# Tuning a minibinder against a PemK/MazF family toxin

The target is a type II toxin-antitoxin system PemK/MazF family toxin from unclassified Candidatus Riflebacteria.

Target sequence: MTRIKRGSVVLVEVVFSSGFGAKLRPALVISTSEYNKNRGEVIVSGITSNTKQLHDGDTVISEWEKAGLKVPSLATAILQTVKKDRIQKCLGQIDELDFARIEKNISAVIGFSIADKK

Starting binder: DEDEDEGDEKELKKLFKIFKRLQKLIKRLQKLFKDEDDDEEIFIKQLKKASKNGEKIYKAYKKKKDKKFLDDFAEMLDYMEDLIAWILASKKQ

The two are predicted to dock like this:
Amino acid sequence: MTRIKRGSVVLVEVVFSSGFGAKLRPALVISTSEYNKNRGEVIVSGITSNTKQLHDGDTVISEWEKAGLKVPSLATAILQTVKKDRIQKCLGQIDELDFARIEKNISAVIGFSIADKK
Amino acid sequence: DEDEDEGDEKELKKLFKIFKRLQKLIKRLQKLFKDEDDDEEIFIKQLKKASKNGEKIYKAYKKKKDKKFLDDFAEMLDYMEDLIAWILASKKQ
Repeated sequence: MTRIKRGSVVLVEVVFSSGFGAKLRPALVISTSEYNKNRGEVIVSGITSNTKQLHDGDTVISEWEKAGLKVPSLATAILQTVKKDRIQKCLGQIDELDFARIEKNISAVIGFSIADKK
Repeated sequence: DEDEDEGDEKELKKLFKIFKRLQKLIKRLQKLFKDEDDDEEIFIKQLKKASKNGEKIYKAYKKKKDKKFLDDFAEMLDYMEDLIAWILASKKQ
């Protein structure tokens, strides 16, 4: 199967409130190869198609189609650690320029200093 | 002030009609995309799971009358429509 790595755009299974069923949600893998290799989990940032409301840490994905998404989408700063077996499919890879902007916006929200340069 | 149960039952009937239409469409999509592409197969499988779980949610609502199940049923239908849109977009190339 396709390798899951930093920058992979994936579909993650999320259970409904009733416990009856689940849906697939897109997400961006942000954890490093070393983290992913040594653990049973990866760290992801949620992806949403709600491009009309921007929250702190949101980044519009310019090359969403090339990343394997079917509609215009945002990368959020909503981070989750998910087990690898909840990843059902890899849709593609985020564009390098999009990822750089996503990294900057997430870093600002979690308080890392790498957001200083613009 | 009318009974909220009457409004919820009216909404349930509307959603159930949509649900049955989507179940019928899933059968057609299965026929059209019979294992031609692995990518589309995962979405068809998810549609089949959603159909079965929609029936479970419907039955749970009928038994318990908890609005939470009605809300989940509506969300399940939206999800089924999204999956269908993804399948159709993938075919278009």

Every structure and binding outcome here is a computed prediction, with no laboratory measurement behind it.

## 1. Positions 46, 53, 79 and 86

Does Gln46→His/Asn53→Phe/Tyr79→Phe/Trp86→His leave predicted binding better or worse than in the parent sequence, our best design so far?

Worse. The candidate has no reliable docking position. In the parent, these residues meet the target's Leu24, Phe20, Lys23 and Lys70. Phenylalanine lacks the hydroxyl with which Tyr79 can hydrogen-bond to the target's Leu24 backbone, one possible cost among several.

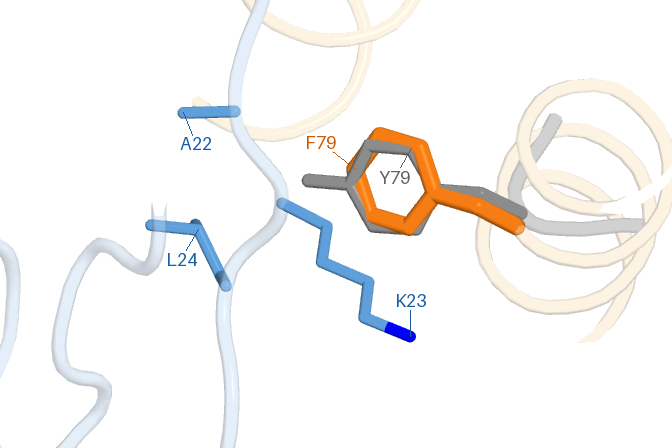
Tyr79→Phe, overlaid on the parent's pose near target Ala22, Lys23 and Leu24, with the old side chain gray, the new one orange and target residues blue. Only one of the repeated predictions is pictured each time, with dashes for its possible hydrogen bonds; a bond that most other predictions lack is treated as absent in the text.

## 2. Positions 72 and 75

Does Asp72→Glu/Glu75→Thr compromise predicted binding?

Yes, and the pose becomes uncertain. On the binder's third helix, Asp72 hydrogen-bonds to target Ser18, while Glu75 forms a salt bridge with target Lys23. Glutamate keeps aspartate's charge but may be too long for the same bonds.

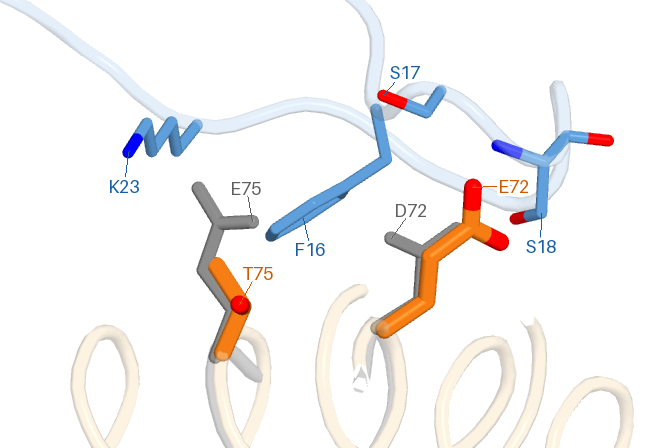
Asp72→Glu/Glu75→Thr, overlaid on the parent's pose near target Phe16, Ser17, Ser18 and Lys23.

## 3. Positions 75, 86 and 90

How does predicted affinity change with Glu75→Ser/Trp86→Phe/Ser90→Glu?

It falls, and no convincing complex emerges. The swaps remove the salt bridge, shrink the ring lying against target Lys70 and add a charge nearby. Their effects can't be separated.

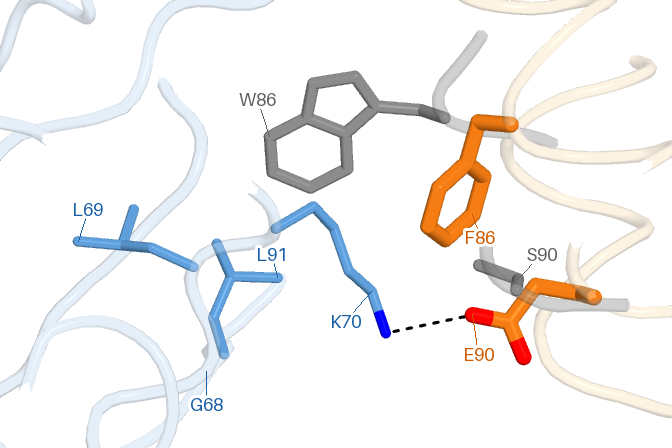
Trp86→Phe/Ser90→Glu beside target Leu69, Lys70 and Leu91.

## 4. Positions 57, 76, 79 and 90

Is the target predicted to be held less tightly after Ile57→Lys/Met76→Leu/Tyr79→Ser/Ser90→Leu?

Yes, less tightly, with no dependable pose. The binder's Ile57 and Met76 cover the target's Phe20 and Phe16. A charged lysine may suit those oily rings poorly, and serine offers little of Tyr79's reach.

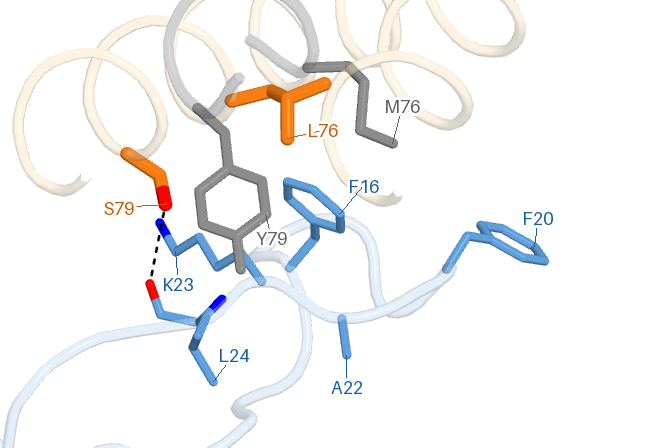
Tyr79→Ser/Met76→Leu near target Phe16, Phe20, Lys23 and Leu24.

## 5. Positions 57, 72, 75 and 79

Would a colleague be right that Ile57→Leu/Asp72→Glu/Glu75→Asn/Tyr79→His binds more poorly?

Yes, according to the prediction, which can't place the candidate with confidence. The swaps look mild, but together they disturb the hydrogen bonds to target Ser18 and Leu24 and the salt bridge to Lys23. The parent stays.

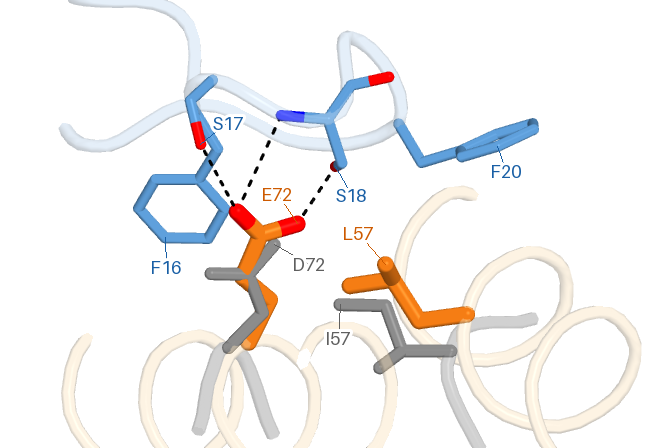
Asp72→Glu/Ile57→Leu near target Phe16, Ser17, Ser18 and Phe20.

## 6. Positions 53, 76 and 90

Should we expect Asn53→Tyr/Met76→Val/Ser90→Trp to bind less well?

No, comparable binding is expected. Tyr53 touches target Phe16 and Phe20 and hydrogen-bonds to Ser18 and the Phe20 backbone. Val76 still meets target Phe16, and Trp90 reaches target Lys70 and Lys89.

However, the binder shifts. Its Phe69 leaves target Ser18 and Phe20, and its Asp72 loses a bond to the Ser18 backbone. Gains and losses seem to cancel, and the parent stays.

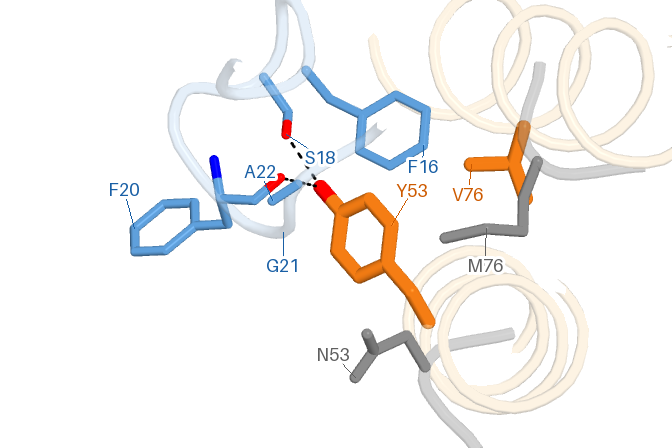
Asn53→Tyr/Met76→Val beside target Phe16, Ser18 and Phe20.

## 7. Positions 39, 42 and 57

Does Asp39→Asn/Ile42→Phe/Ile57→Phe make predicted binding better or worse?

Far better. All three sit on the binder's second helix. Phe42 keeps isoleucine's contacts with target Gln88 and Lys89 and adds Leu24, while Phe57 spans target Phe16 as well as Phe20. Asn39 trades a salt bridge with target Lys89 for a hydrogen bond.

The larger rings plausibly bury more hydrophobic surface, though no swap is tested alone. This becomes the parent sequence.

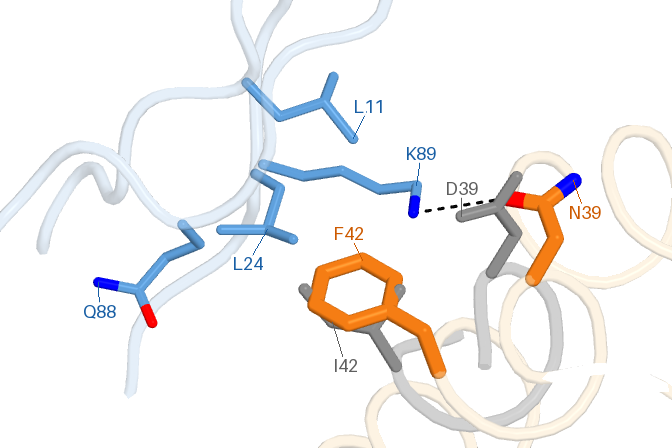
Ile42→Phe/Asp39→Asn beside target Leu11, Leu24, Gln88 and Lys89.

## 8. Positions 39, 57, 60 and 68

Does Asn39→Gln/Phe57→Pro/Ala60→Leu/Lys68→Glu hurt predicted binding?

Yes. Gln39 still touches target Lys89 but loses the hydrogen bond. Pro57 gives up both target phenylalanines and may distort its helix. Leu60 picks up target Phe20, and Glu68 hydrogen-bonds to target Ser17 and Ser18, but these gains apparently fall short.

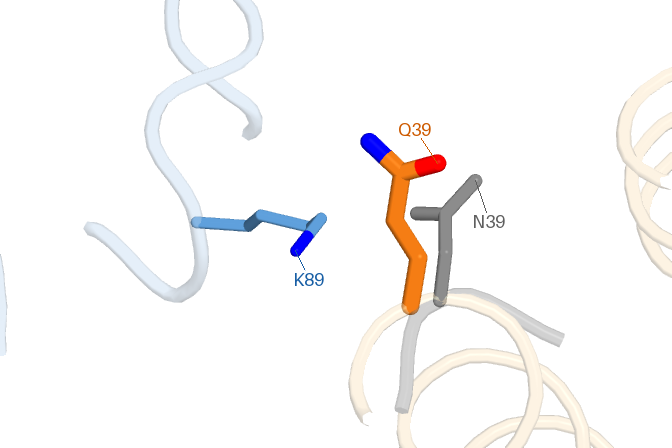
Asn39→Gln beside target Lys89.

## 9. Positions 42, 57, 75 and 90

What happens to predicted affinity with Phe42→Leu/Phe57→Ala/Glu75→Asn/Ser90→Asp?

It drops sharply, and the docking becomes unreliable. The binder loses both rings that covered target Leu24, Phe16 and Phe20. Reduced hydrophobic coverage is a likely cause, although the other two swaps may contribute.

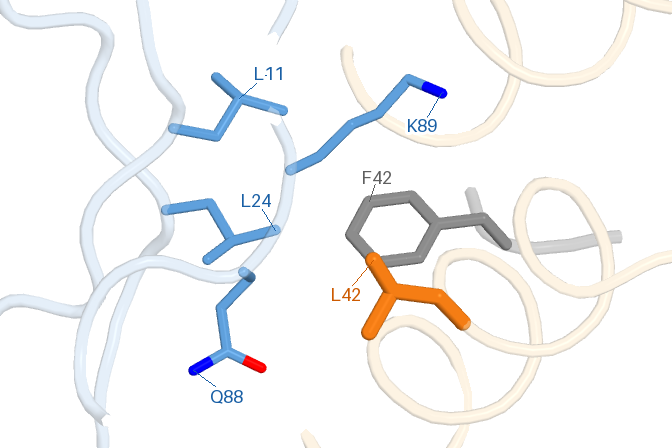
Phe42→Leu near target Leu11, Leu24, Gln88 and Lys89.

## 10. Positions 72 and 79

Will the modelled grip loosen after Asp72→Val/Tyr79→Leu?

Yes, greatly, leaving no trustworthy pose. Asp72 hydrogen-bonds to target Ser17 and Ser18, and Tyr79 to the target's Leu24 backbone. Neither replacement side chain can hydrogen-bond, so two polar anchors probably go at once.

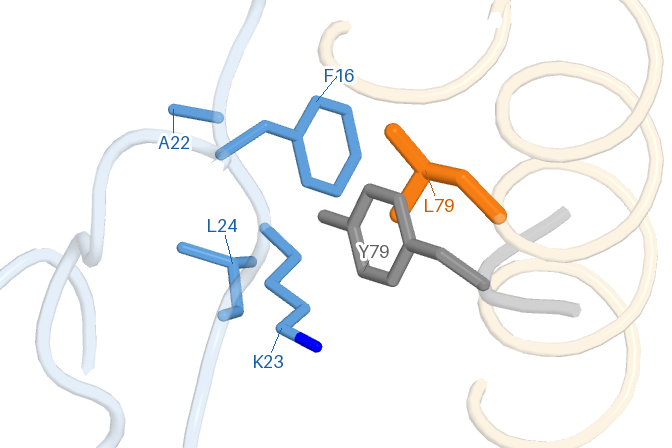
Tyr79→Leu near target Phe16, Ala22, Lys23 and Leu24.

## 11. Positions 46, 68, 75 and 82

Is it fair to suspect that Gln46→Asn/Lys68→Val/Glu75→Ser/Asp82→Met binds more poorly?

No, it is predicted to bind more strongly. Val68 rests against target Ser17 and Ser18, where lysine only grazed Ser17. Asn46 keeps contact with target Leu24, and Met82 brushes target Leu24 through Pro26.

Ser75 still touches target Phe16 and replaces the Lys23 salt bridge with a hydrogen bond. The same serine appears in candidate 3, so the outcome evidently depends on its surroundings. All four swaps join the parent sequence.

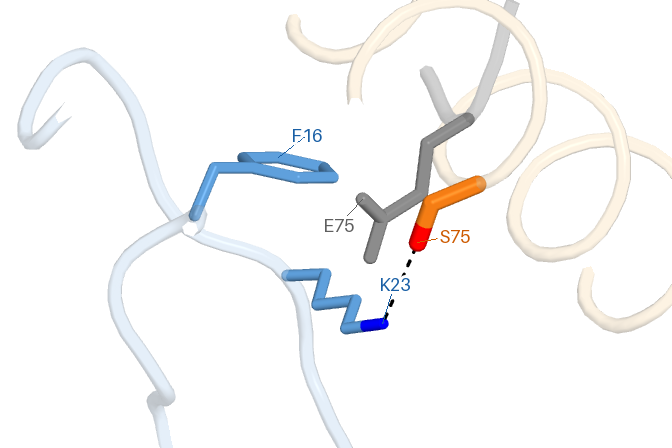
Glu75→Ser beside target Phe16 and Lys23.

## 12. Positions 57, 68 and 79

Would we anticipate weaker binding from Phe57→Tyr/Val68→Ala/Tyr79→Trp?

Yes, much weaker binding is predicted, with no settled pose. Tyr57 brings a hydroxyl to the spot facing target Phe16 and Phe20, Ala68 offers the target's serines less surface, and Trp79 may be too bulky beside target Leu24. Any of these could matter.

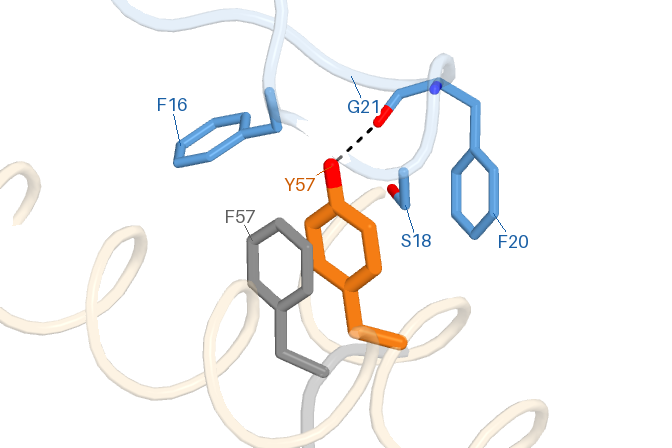
Phe57→Tyr near target Phe16, Ser18, Phe20 and Gly21.

## 13. Positions 43 and 85

Is predicted binding better or worse with Phe43→Tyr/Ala85→Ile?

Better. Tyr43 meets target Leu11 and Lys89 just as phenylalanine does, and Ile85 makes glancing contact with target Val71, where alanine had no lasting partner. Such small contact changes don't really explain the gain. Both swaps enter the parent sequence.

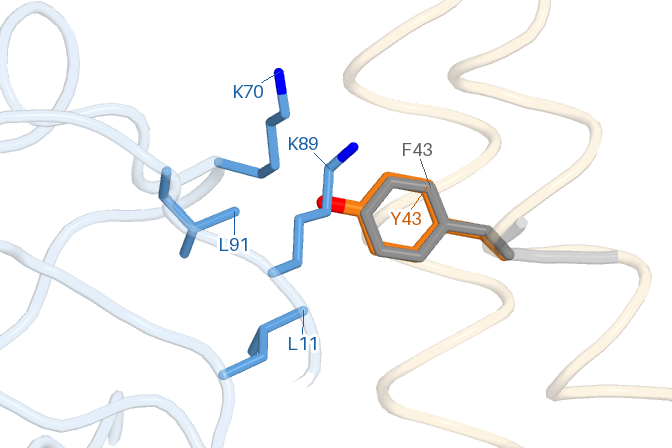
Phe43→Tyr beside target Leu11, Lys70, Lys89 and Leu91.

## 14. Positions 1, 44 and 78

Does Asp1→Ser/Ile44→Phe/Asp78→Glu compromise binding?

No, predicted binding is about the same. None of these binder positions keeps in contact with the target, before or after, which probably explains the tolerance. The parent stays.

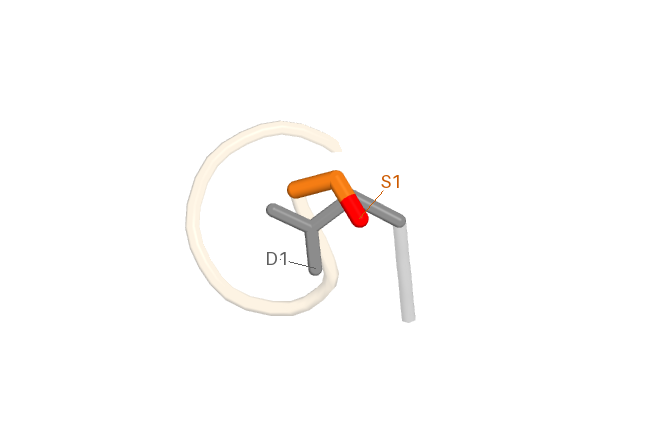
Asp1→Ser, with no target residue close enough to draw.

## 15. Positions 42, 68, 75 and 90

How does computed affinity respond to Phe42→Trp/Val68→Lys/Ser75→Thr/Ser90→Trp?

It falls steeply. Trp42 adds contact with target Leu11, but the binder's Trp86 loses that same partner. Lys68 only skims the target's serines, and Thr75 touches target Lys23 without hydrogen-bonding to it. Trp90 leans on target Lys70, yet the added bulk apparently can't offset the poorer fit elsewhere.

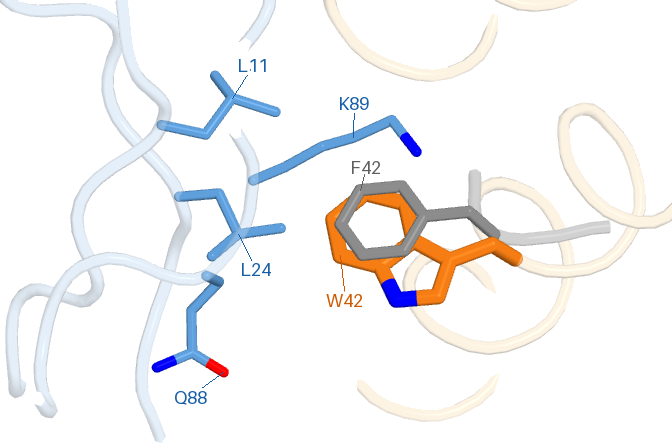
Phe42→Trp beside target Leu11, Leu24, Gln88 and Lys89.

## 16. Positions 42 and 79

Will the target be bound less tightly after Phe42→Tyr/Tyr79→Gln?

Yes, less tightly, the prediction says. Tyr42 still meets target Leu24 and Lys89, while Gln79 keeps its contacts with target Lys23 and Leu24, backbone hydrogen bond included. The contacts therefore don't explain the loss, though glutamine's flexibility or the new hydroxyl might.

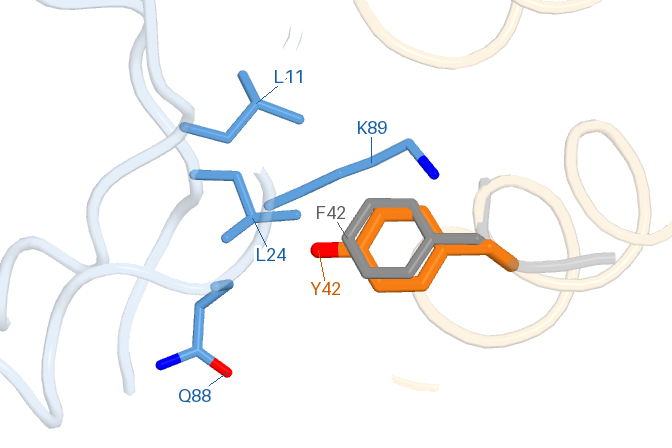
Phe42→Tyr beside target Leu11, Leu24, Gln88 and Lys89.

## What this target wants

The best design is candidate 13, which also carries the swaps from candidates 7 and 11. It is predicted to bind far better than the starting binder, with a confidently modelled interface.

Final binder: DEDEDEGDEKELKKLFKIFKRLQKLIKRLQKLFKDEDDNEEFYIKNLKKASKNGEKFYKAYKKKKDKVFLDDFASMLDYMEMLIIWILASKKQ

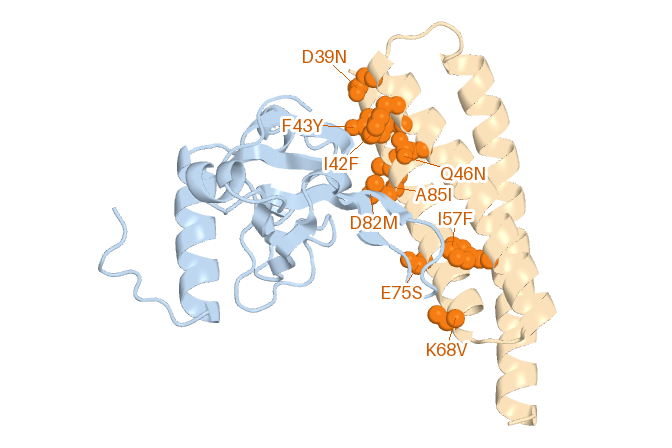
The final complex, with the target pale blue, the binder pale orange and side chains that differ from the start as orange spheres.

The predictions favor aromatic cover on the target's hydrophobic patches. The binder's Phe57, Phe69 and Met76 surround the target's Phe16 and Phe20 loop. On the neighboring strands, binder Phe42 and Tyr43 lie against target Leu24, Leu11 and Lys89, while binder Trp86 spans target Leu11, Leu69, Lys70 and Leu91.

They also favor keeping two polar anchors: binder Asp72 at the target's Ser17 and Ser18, and binder Tyr79 at its Leu24 backbone. Every candidate that replaces either fares worse, though always alongside other swaps. Compact, neutral side chains suit the remaining contacts, with binder Asn39 and Ser75 hydrogen-bonding to target Lys89 and Lys23, Asn46 beside target Leu24, and Val68 against the target's serines.

On this evidence, avoid shrinking the rings at binder positions 42, 57 and 86, and don't assume that a larger ring or a salt bridge will improve predicted binding.